User: An aspartate, set in a loop between a proline and another aspartate, marks an acidic site on a DUF6894 domain-containing protein from Bradyrhizobium. What suits this surface?

Target: MALYYFDTRDNDYFVPDDIGVEIATFDQVKLAASQAMADFAKDVLPGSVVRILSIEVRDSSGPVLRVVLRFEIEHQLAH

Starting nanobody, numbered sequentially along its chain: EVQLLESGGGEVQPGGSLRLSCAASGFPRRLFRFSWYRQAPGKQREWVSTIRFMDYTGYAESVKGRFTISRDNAKNTLYLQMSSLRAEDTAVYYCARAQPVRIEDPRGALYVWGQGTLVTVKP

The two are predicted to dock like this:
């Protein structure tokens, strides 16, 4: 068990995690970060054209994992 | 914009239970962090509980085992189930949501606050 902090970034906006989550294994940390990104994306991407999201995980020793989603709607039809 | 409105407060006997609700309106958000805070007369506002992504939860030591935070994303509603209430739980209860700040803002996250709901536990 170790305490991990899951900071979120949305373009140039940042929400630090000041509470943390106790997680047993690093595989579980990767799963939690991926799930957090899925939830994050579902919340903010509808209506977006270009957006960069990240989940930035750290422990007491510093950063350990970063999950990044780069989102873009590309218009394909000419006028 | 998000607006938060608490309800469910009232007067209760020691050992009793109440369920507080916090309705979120405006653009619905499944953001990672909603919290309950409380403020007793003459005291500073204190943290009670937080719920986060994947429904990870945290509690102040004074309420652990007695209070349960939850949410219903379909209804945009945050809950605080309070049981085994004590006189020292008497306070105005506020829900709060962490608001994103720019990366280089030295103040960190800001909170959006509700108006509060009064809980009175009779002596």
């Amino acid at each position: 068990m170790a305490l991990y902090y899951f900071d979120t970034r949305d373009n140039d906006y940042f929400v630090p995690d000041d509470i943390g989550v106790e997680i047993a294994t690093f595989d579980q940390v990767k799963l939690a970060a991926s799930q957090a990104m899925a939830d994050f994306a579902k919340d903010v991407l509808p209506g977006s054209v270009v957006r960069i999201l990240s989940i930035e995980v750290r422990d007491s020793s510093g950063p350990v994992l970063r999950v990044v989603l780069r989102f873009e709607i590309e218009h394909q039809l000419a006028h | 914009e998000v607006q938060l409105l608490e309800s469910g407060g009232g007067e209760v006997q020691p050992g009793g239970s109440l369920r507080l609700s916090c309705a979120a309106s405006g653009f619905p958000r499944r953001l990672f962090r909603f919290s309950w805070y409380r403020q007793a007369p003459g005291k500073q506002r204190e943290w009670v509980s937080t719920i986060r992504f994947m429904d990870y939860t945290g509690y102040a030591e004074s309420v652990k085992g007695r209070f349960t935070i939850s949410r219903d994303n379909a209804k945009n509603t945050l809950y605080l189930q309070m049981s085994s209430l004590r006189a020292e739980d008497t306070a105005v209860y506020y829900c709060a949501r962490a608001q994103p700040v720019r990366i280089e803002d030295p103040r960190g996250a800001l909170y959006v606050w509700g108006q509060g709901t009064l809980v009175t536990v009779k002596p």

Expert: Every structure and binding outcome here is a computed prediction, not a measurement. Each mutant is built on and compared with the template, the best design so far. Edits always name nanobody residues.

User: Any binding penalty from Arg29Asn with Arg52Thr?

Expert: Yes, a predicted penalty. In CDR1, Arg29 rests against target Asp43; in CDR2, Arg52 pairs with target Asp17 and hydrogen-bonds to the Gly20 backbone. The mutant cannot be placed reliably, so neither edit can be singled out.

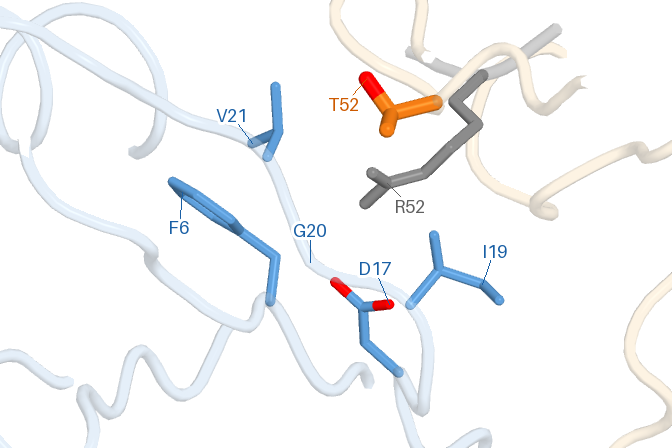
Arg52Thr, old side chain gray and new orange, with target Asp17 and Gly20 in blue. In every panel, a dashed line is a polar contact in that particular model; the description keeps to bonds found in a majority of the models.

User: Is Ile103Asn deleterious to binding?

Expert: No, it is predicted to be advantageous and becomes the template. This CDR3 position gives up contacts with target Arg9 and Asp12, but nanobody Tyr111 gains a hydrogen bond to target Asp18, and Arg52 reaches target Val21. The benefit may be indirect.

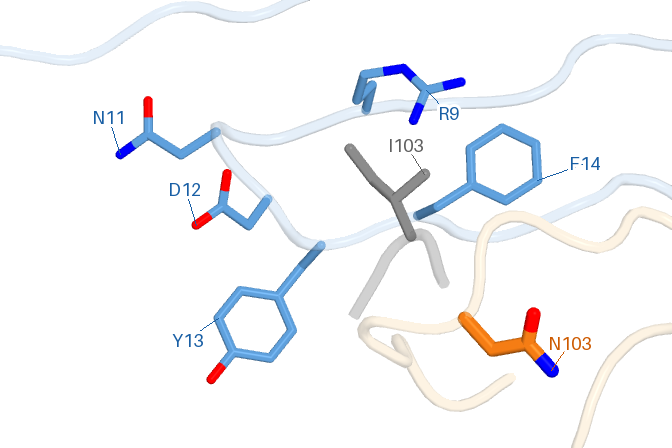
Ile103Asn with target Arg9, Asp12 and Phe14.

User: Is it true that Arg52Tyr with Met54Ala would leave binding unaffected?

Expert: No, predicted binding rises, and both carry forward. Tyr52 replaces the salt bridge to target Asp17 with a hydrogen bond and packing, still contacting Gly20 and Val21. Ala54 stays against target Gln35. A ring bearing a hydroxyl plausibly suits this partly polar, partly greasy patch.

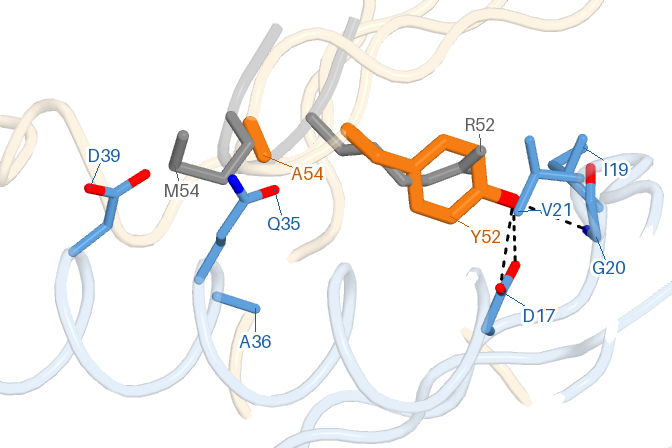
Arg52Tyr and Met54Ala with target Asp17, Val21 and Gln35.

User: Quick sanity check on Arg33Asn with Tyr56Asp: gain, loss, or wash?

Expert: A large predicted loss, with no dependable binding arrangement. The edits remove Arg33, which pairs with target Asp17 and Asp18, and a ring lying against target Ala32. Shifting charge toward negative beside an acidic loop probably hurts.

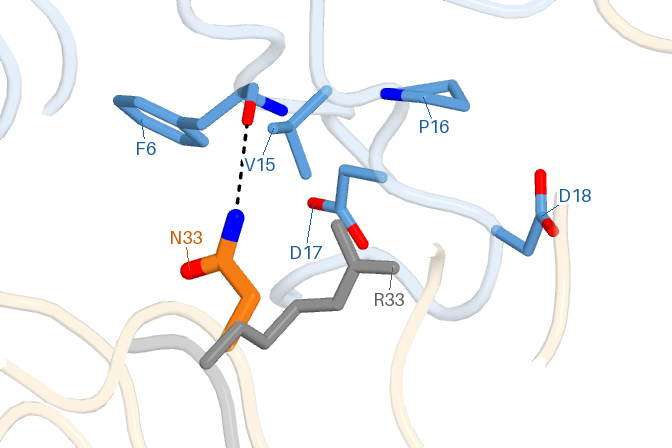
Arg33Asn with target Pro16, Asp17 and Asp18.

User: Any penalty from Thr50Trp, Ala54Leu and Tyr56Leu?

Expert: Yes, a computed penalty. Trp50 covers target Ile19 and Val21, and Leu54 reaches target Ala32, but position 56 leaves that alanine and nanobody Ala109 leaves target Asp18. The added bulk may shift the fit.

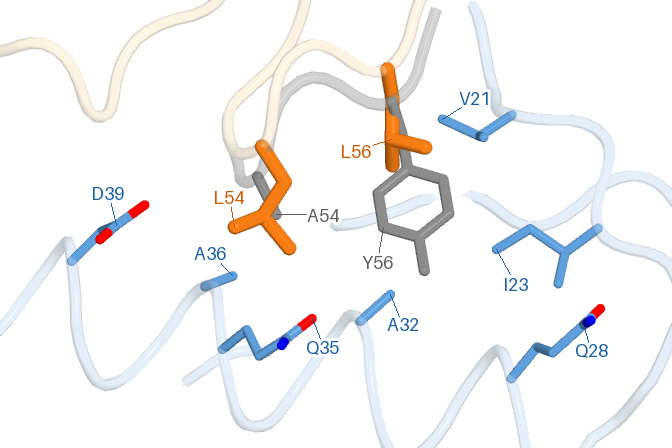
Ala54Leu and Tyr56Leu with target Val21, Ala32 and Gln35.

User: Are Arg30Asp, Gln99Tyr and Ala109Tyr deleterious together?

Expert: Yes, deleterious in the prediction. Position 30 goes from pairing with target Asp43 to facing it with a like charge, a likely repulsion. Tyr109 meets target Pro16, but Arg33 loses its salt bridge to target Asp18, and Val101 its backbone bond to target Phe14.

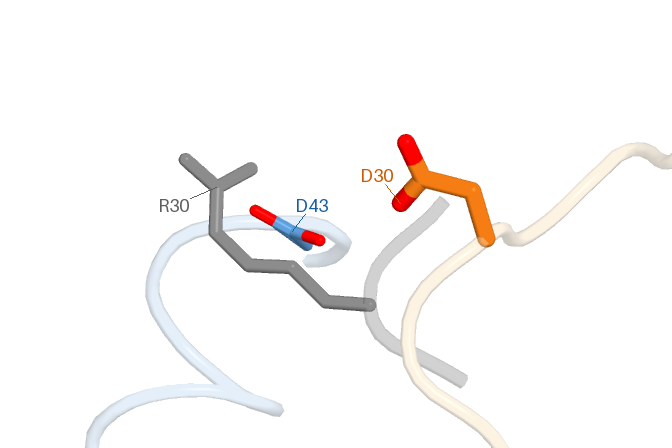
Arg30Asp with target Asp43, the old binder overlaid on the new pose.

User: Would Thr57Leu with Gln99Val leave binding unaffected?

Expert: Yes, predicted binding is essentially unaffected, so the template stays. Both positions only graze the target, before and after.

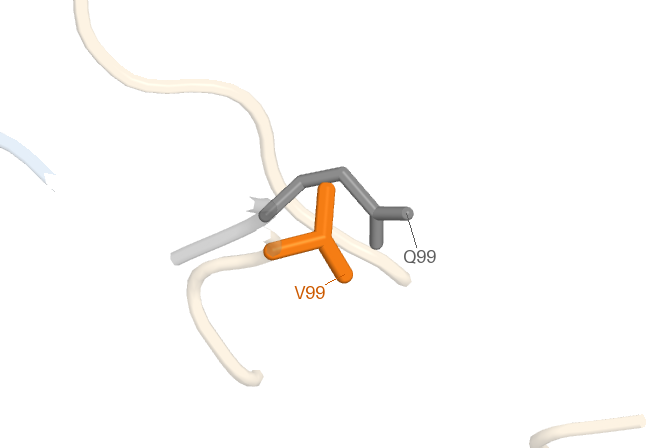
Gln99Val, with no target residue near enough to draw.

User: Arg30Gly with Tyr111Phe: gain, loss, or wash?

Expert: A modelled loss. Gly30 gives up the salt bridge and backbone bond to target Asp43, while Phe111 lacks the hydroxyl that bonds to target Asp18. Nanobody Ala109 also slips off Asp18.

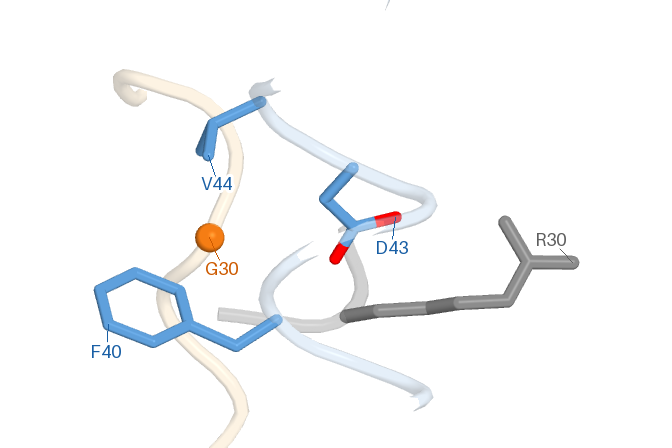
Arg30Gly with target Phe40, Asp43 and Val44, old binder overlaid.

User: Any penalty from Pro28Lys, Arg30His and Pro100Val?

Expert: Yes, a penalty is expected. His30 loses arginine's hold on target Asp43, and Lys28 finds no lasting partner. Val100 still meets target Tyr13 and Val15, though losing proline's rigidity might matter.

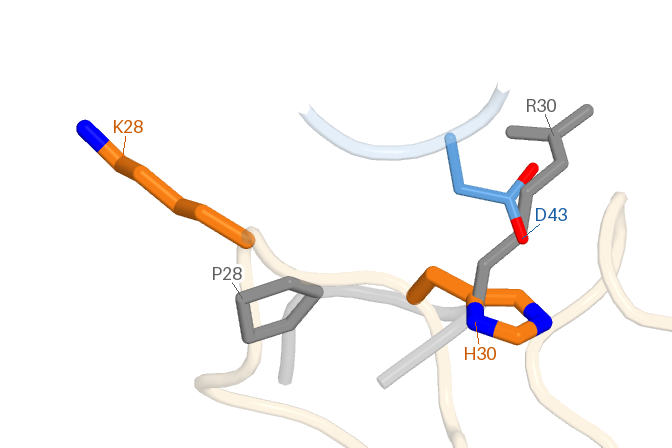
Arg30His and Pro28Lys with target Asp43, old binder overlaid.

User: Is combining Arg30Gly, Val101Thr and Arg102Glu deleterious?

Expert: No, it is predicted to be neutral, and the template stands. Salt bridges to target Asp43 and Asp12 vanish, while Gly30 and Thr101 keep their backbone bonds to target Asp43 and Phe14. Those bridges appear dispensable here.

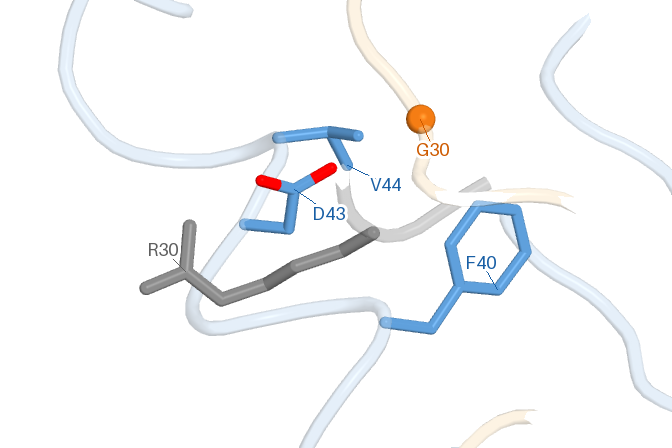
Arg30Gly with target Phe40, Asp43 and Val44, old binder overlaid.

User: Is it true that Thr57Phe with Gly108Ile would leave binding unaffected?

Expert: Yes, essentially unaffected as modelled, and neither is kept. Phe57 has no stable partner, and Ile108, like the glycine, only brushes target Pro16.

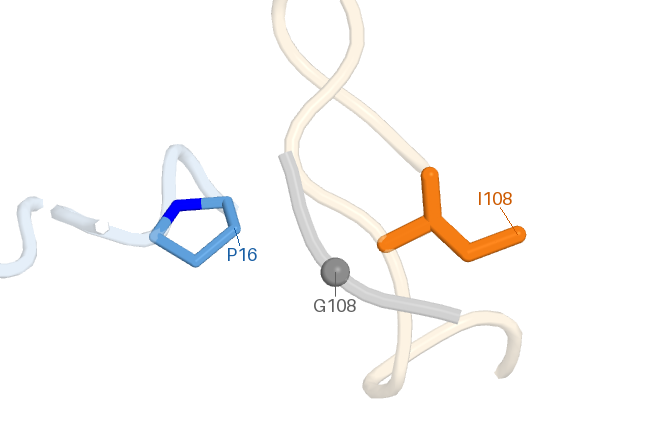
Gly108Ile with target Pro16.

User: Quick check on Arg30Gly with Leu31Ala: gain, loss, or wash?

Expert: A predicted wash, leaving the template unchanged. Position 30 loosens from target Asp43, position 31 loses only glancing contacts, and a backbone bond between the template's Asn103 and target Asp12 goes. Glycine is tolerated again, which points to Tyr111Phe in the earlier loss.

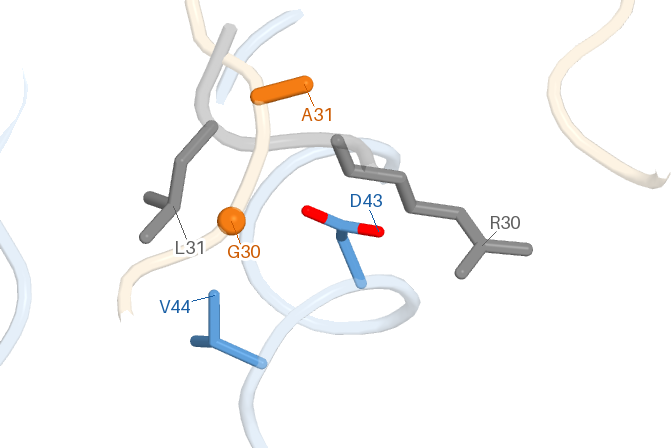
Arg30Gly and Leu31Ala with target Asp43 and Val44, old binder overlaid.

User: Any penalty from Tyr56Leu with Arg102Glu?

Expert: None; it's a predicted bonus, and the new template. Leu56 keeps target Ala32 and adds Phe6, while nanobody Thr50, Tyr52 and Phe53 gain packing. Glu102 trades a salt bridge for a like charge near target Asp12, so snugger CDR2 packing seems the likelier cause. Leu56 also appears in a losing mutant with bulkier neighbors, suggesting context matters.

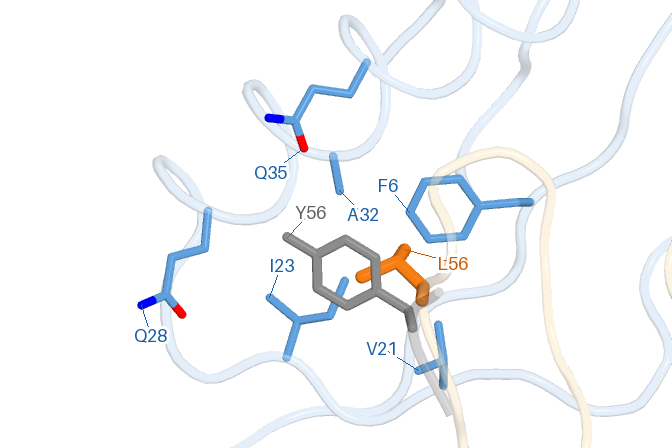
Tyr56Leu with target Phe6, Val21, Ile23 and Ala32.

User: Are Pro28Arg, Phe53Trp and Ala98Pro deleterious?

Expert: No, together they are computed to be advantageous, and all enter the template. Trp53 keeps target Ala36 and exchanges Asp39 and Phe40 for the strand residues Phe6 and Thr8. Pro98 settles against target Val15, Arg28 stays unengaged, and Ala54 loses contacts. A broader ring and a stiffer CDR3 may both help.

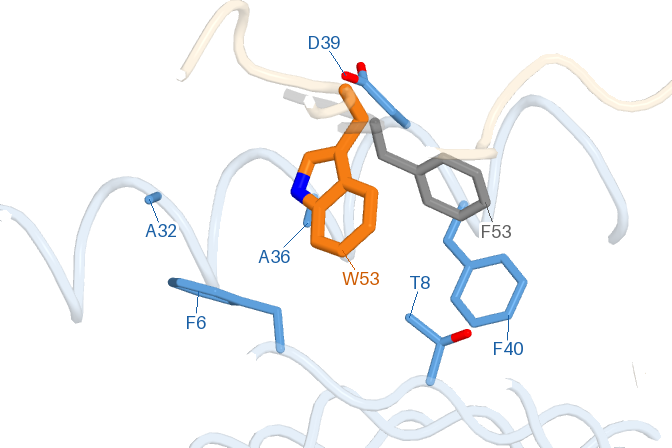
Phe53Trp with target Phe6, Thr8 and Ala36.

User: Would Pro98Ile with Glu102Pro leave binding unaffected?

Expert: No, predicted binding drops. Ile98 adds contact with target Pro16, but Pro102 loses glutamate's hydrogen bond to target Tyr13. Nanobody Leu31, Arg33 and Tyr52 also shed contacts, perhaps because relocating a proline reshapes CDR3 and tilts the binder.

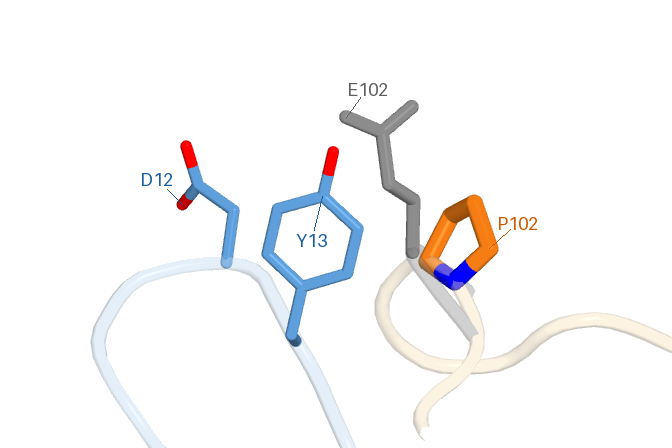
Glu102Pro with target Asp12 and Tyr13.

User: Gln99Glu, Val101Thr and Tyr111Arg: gain, loss, or wash?

Expert: An expected loss. Arg111 forms a salt bridge to target Asp18, but Arg33 loses its own. Glu99 has no firm partner, and Thr101 loses the backbone bond to target Phe14. Threonine keeps that bond in an earlier mutant, so it may not be responsible.

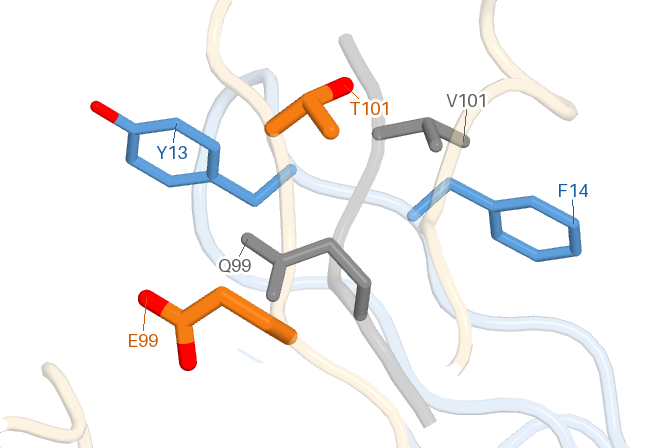
Val101Thr and Gln99Glu with target Tyr13 and Phe14.

User: Any penalty from Leu31Ala alone?

Expert: None predicted, and no bonus either, so leucine stays. Its contacts with target Phe40 and Asp43 disappear, and Trp53 leaves target Phe6. Nanobody Phe32 possibly compensates by settling against target Phe6, Thr8 and Ala36.

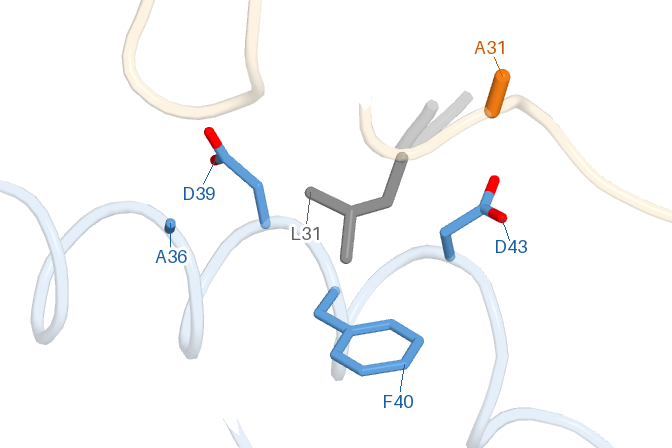
Leu31Ala with target Phe40 and Asp43.

User: Is combining Arg30Lys, Leu31Phe and Arg33His deleterious?

Expert: No, it is neutral as modelled, and not adopted. Lys30 keeps the backbone bond to target Asp43. His33 still touches target Asp17 but lacks arginine's salt bridges, while Phe31 spreads along the target helix from Ala36 to Asp43. The extra packing may offset the lost charge pairing.

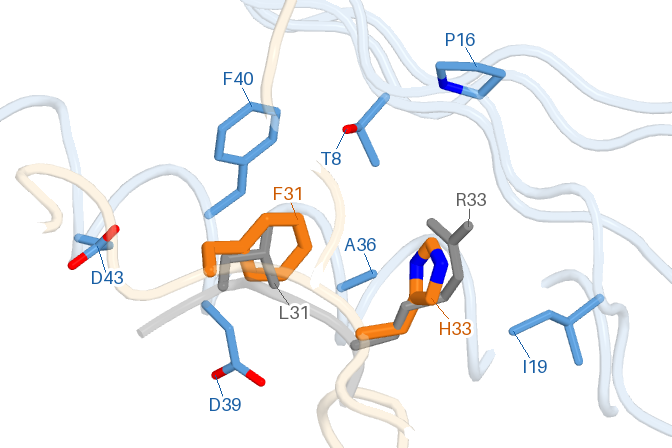
Leu31Phe and Arg33His with target Pro16, Ala36, Phe40 and Asp43.

User: Is it true that Arg30Gly with Leu31Gly would leave binding unaffected?

Expert: No, binding is predicted to drop. Both backbone bonds to target Asp43 go, along with leucine's contact with target Phe40. Since other mutants tolerate small residues here, adjacent glycines may make CDR1 too flexible.

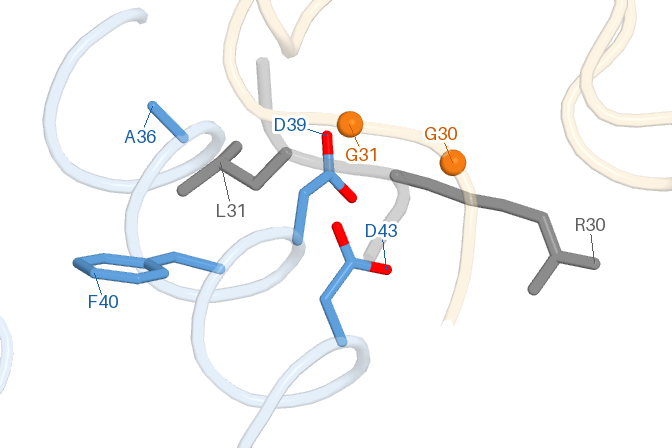
Leu31Gly and Arg30Gly with target Phe40 and Asp43.

User: Which design is best overall?

Expert: The template carrying Pro28Arg, Arg52Tyr, Phe53Trp, Met54Ala, Tyr56Leu, Ala98Pro, Arg102Glu and Ile103Asn. It is predicted to bind far better than the start, with a confidently modelled interface.

Its sequence: EVQLLESGGGEVQPGGSLRLSCAASGFRRRLFRFSWYRQAPGKQREWVSTIYWADLTGYAESVKGRFTISRDNAKNTLYLQMSSLRAEDTAVYYCARPQPVENEDPRGALYVWGQGTLVTVKP

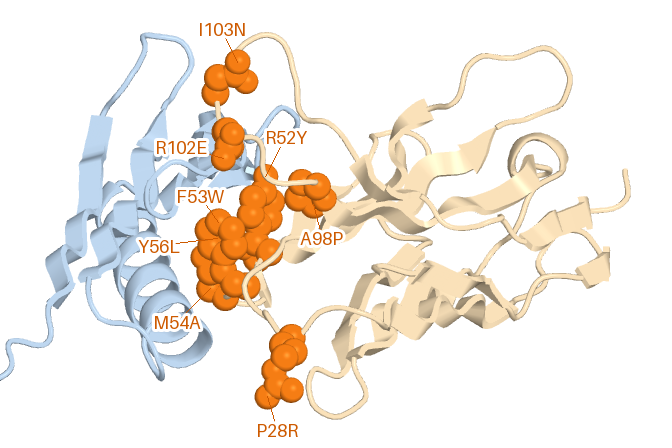
The final complex, target pale blue and binder pale orange, with side chains changed from the start as orange spheres.

User: What does this target want from a binder?

Expert: The predictions favor a fitted, largely hydrophobic CDR2: Tyr52 bonding to target Asp17 and Gly20, a broad aromatic at 53 over target Phe6 and Ala36, and leucine at 56 against target Val21 and Ile23. These arrive in combined edits, so individual credit is uncertain.

At the target's Asp17 and Asp18, they favor hydrogen-bond donors such as nanobody Arg33 and Tyr111. In CDR3, they favor prolines at 98 and 100 against target Val15, a backbone bond from 101 to target Phe14, and asparagine over isoleucine at 103. Nanobody positions 30 and 31 hold target Asp43 through their backbone and accept several side chains.

They disfavor mutants that put aspartate at 30 or 56, crowd 50 and 54 together, replace Tyr111, move the proline from 98 to 102, or pair glycines at 30 and 31. Extra bulk at 57 or 108 brings no predicted benefit.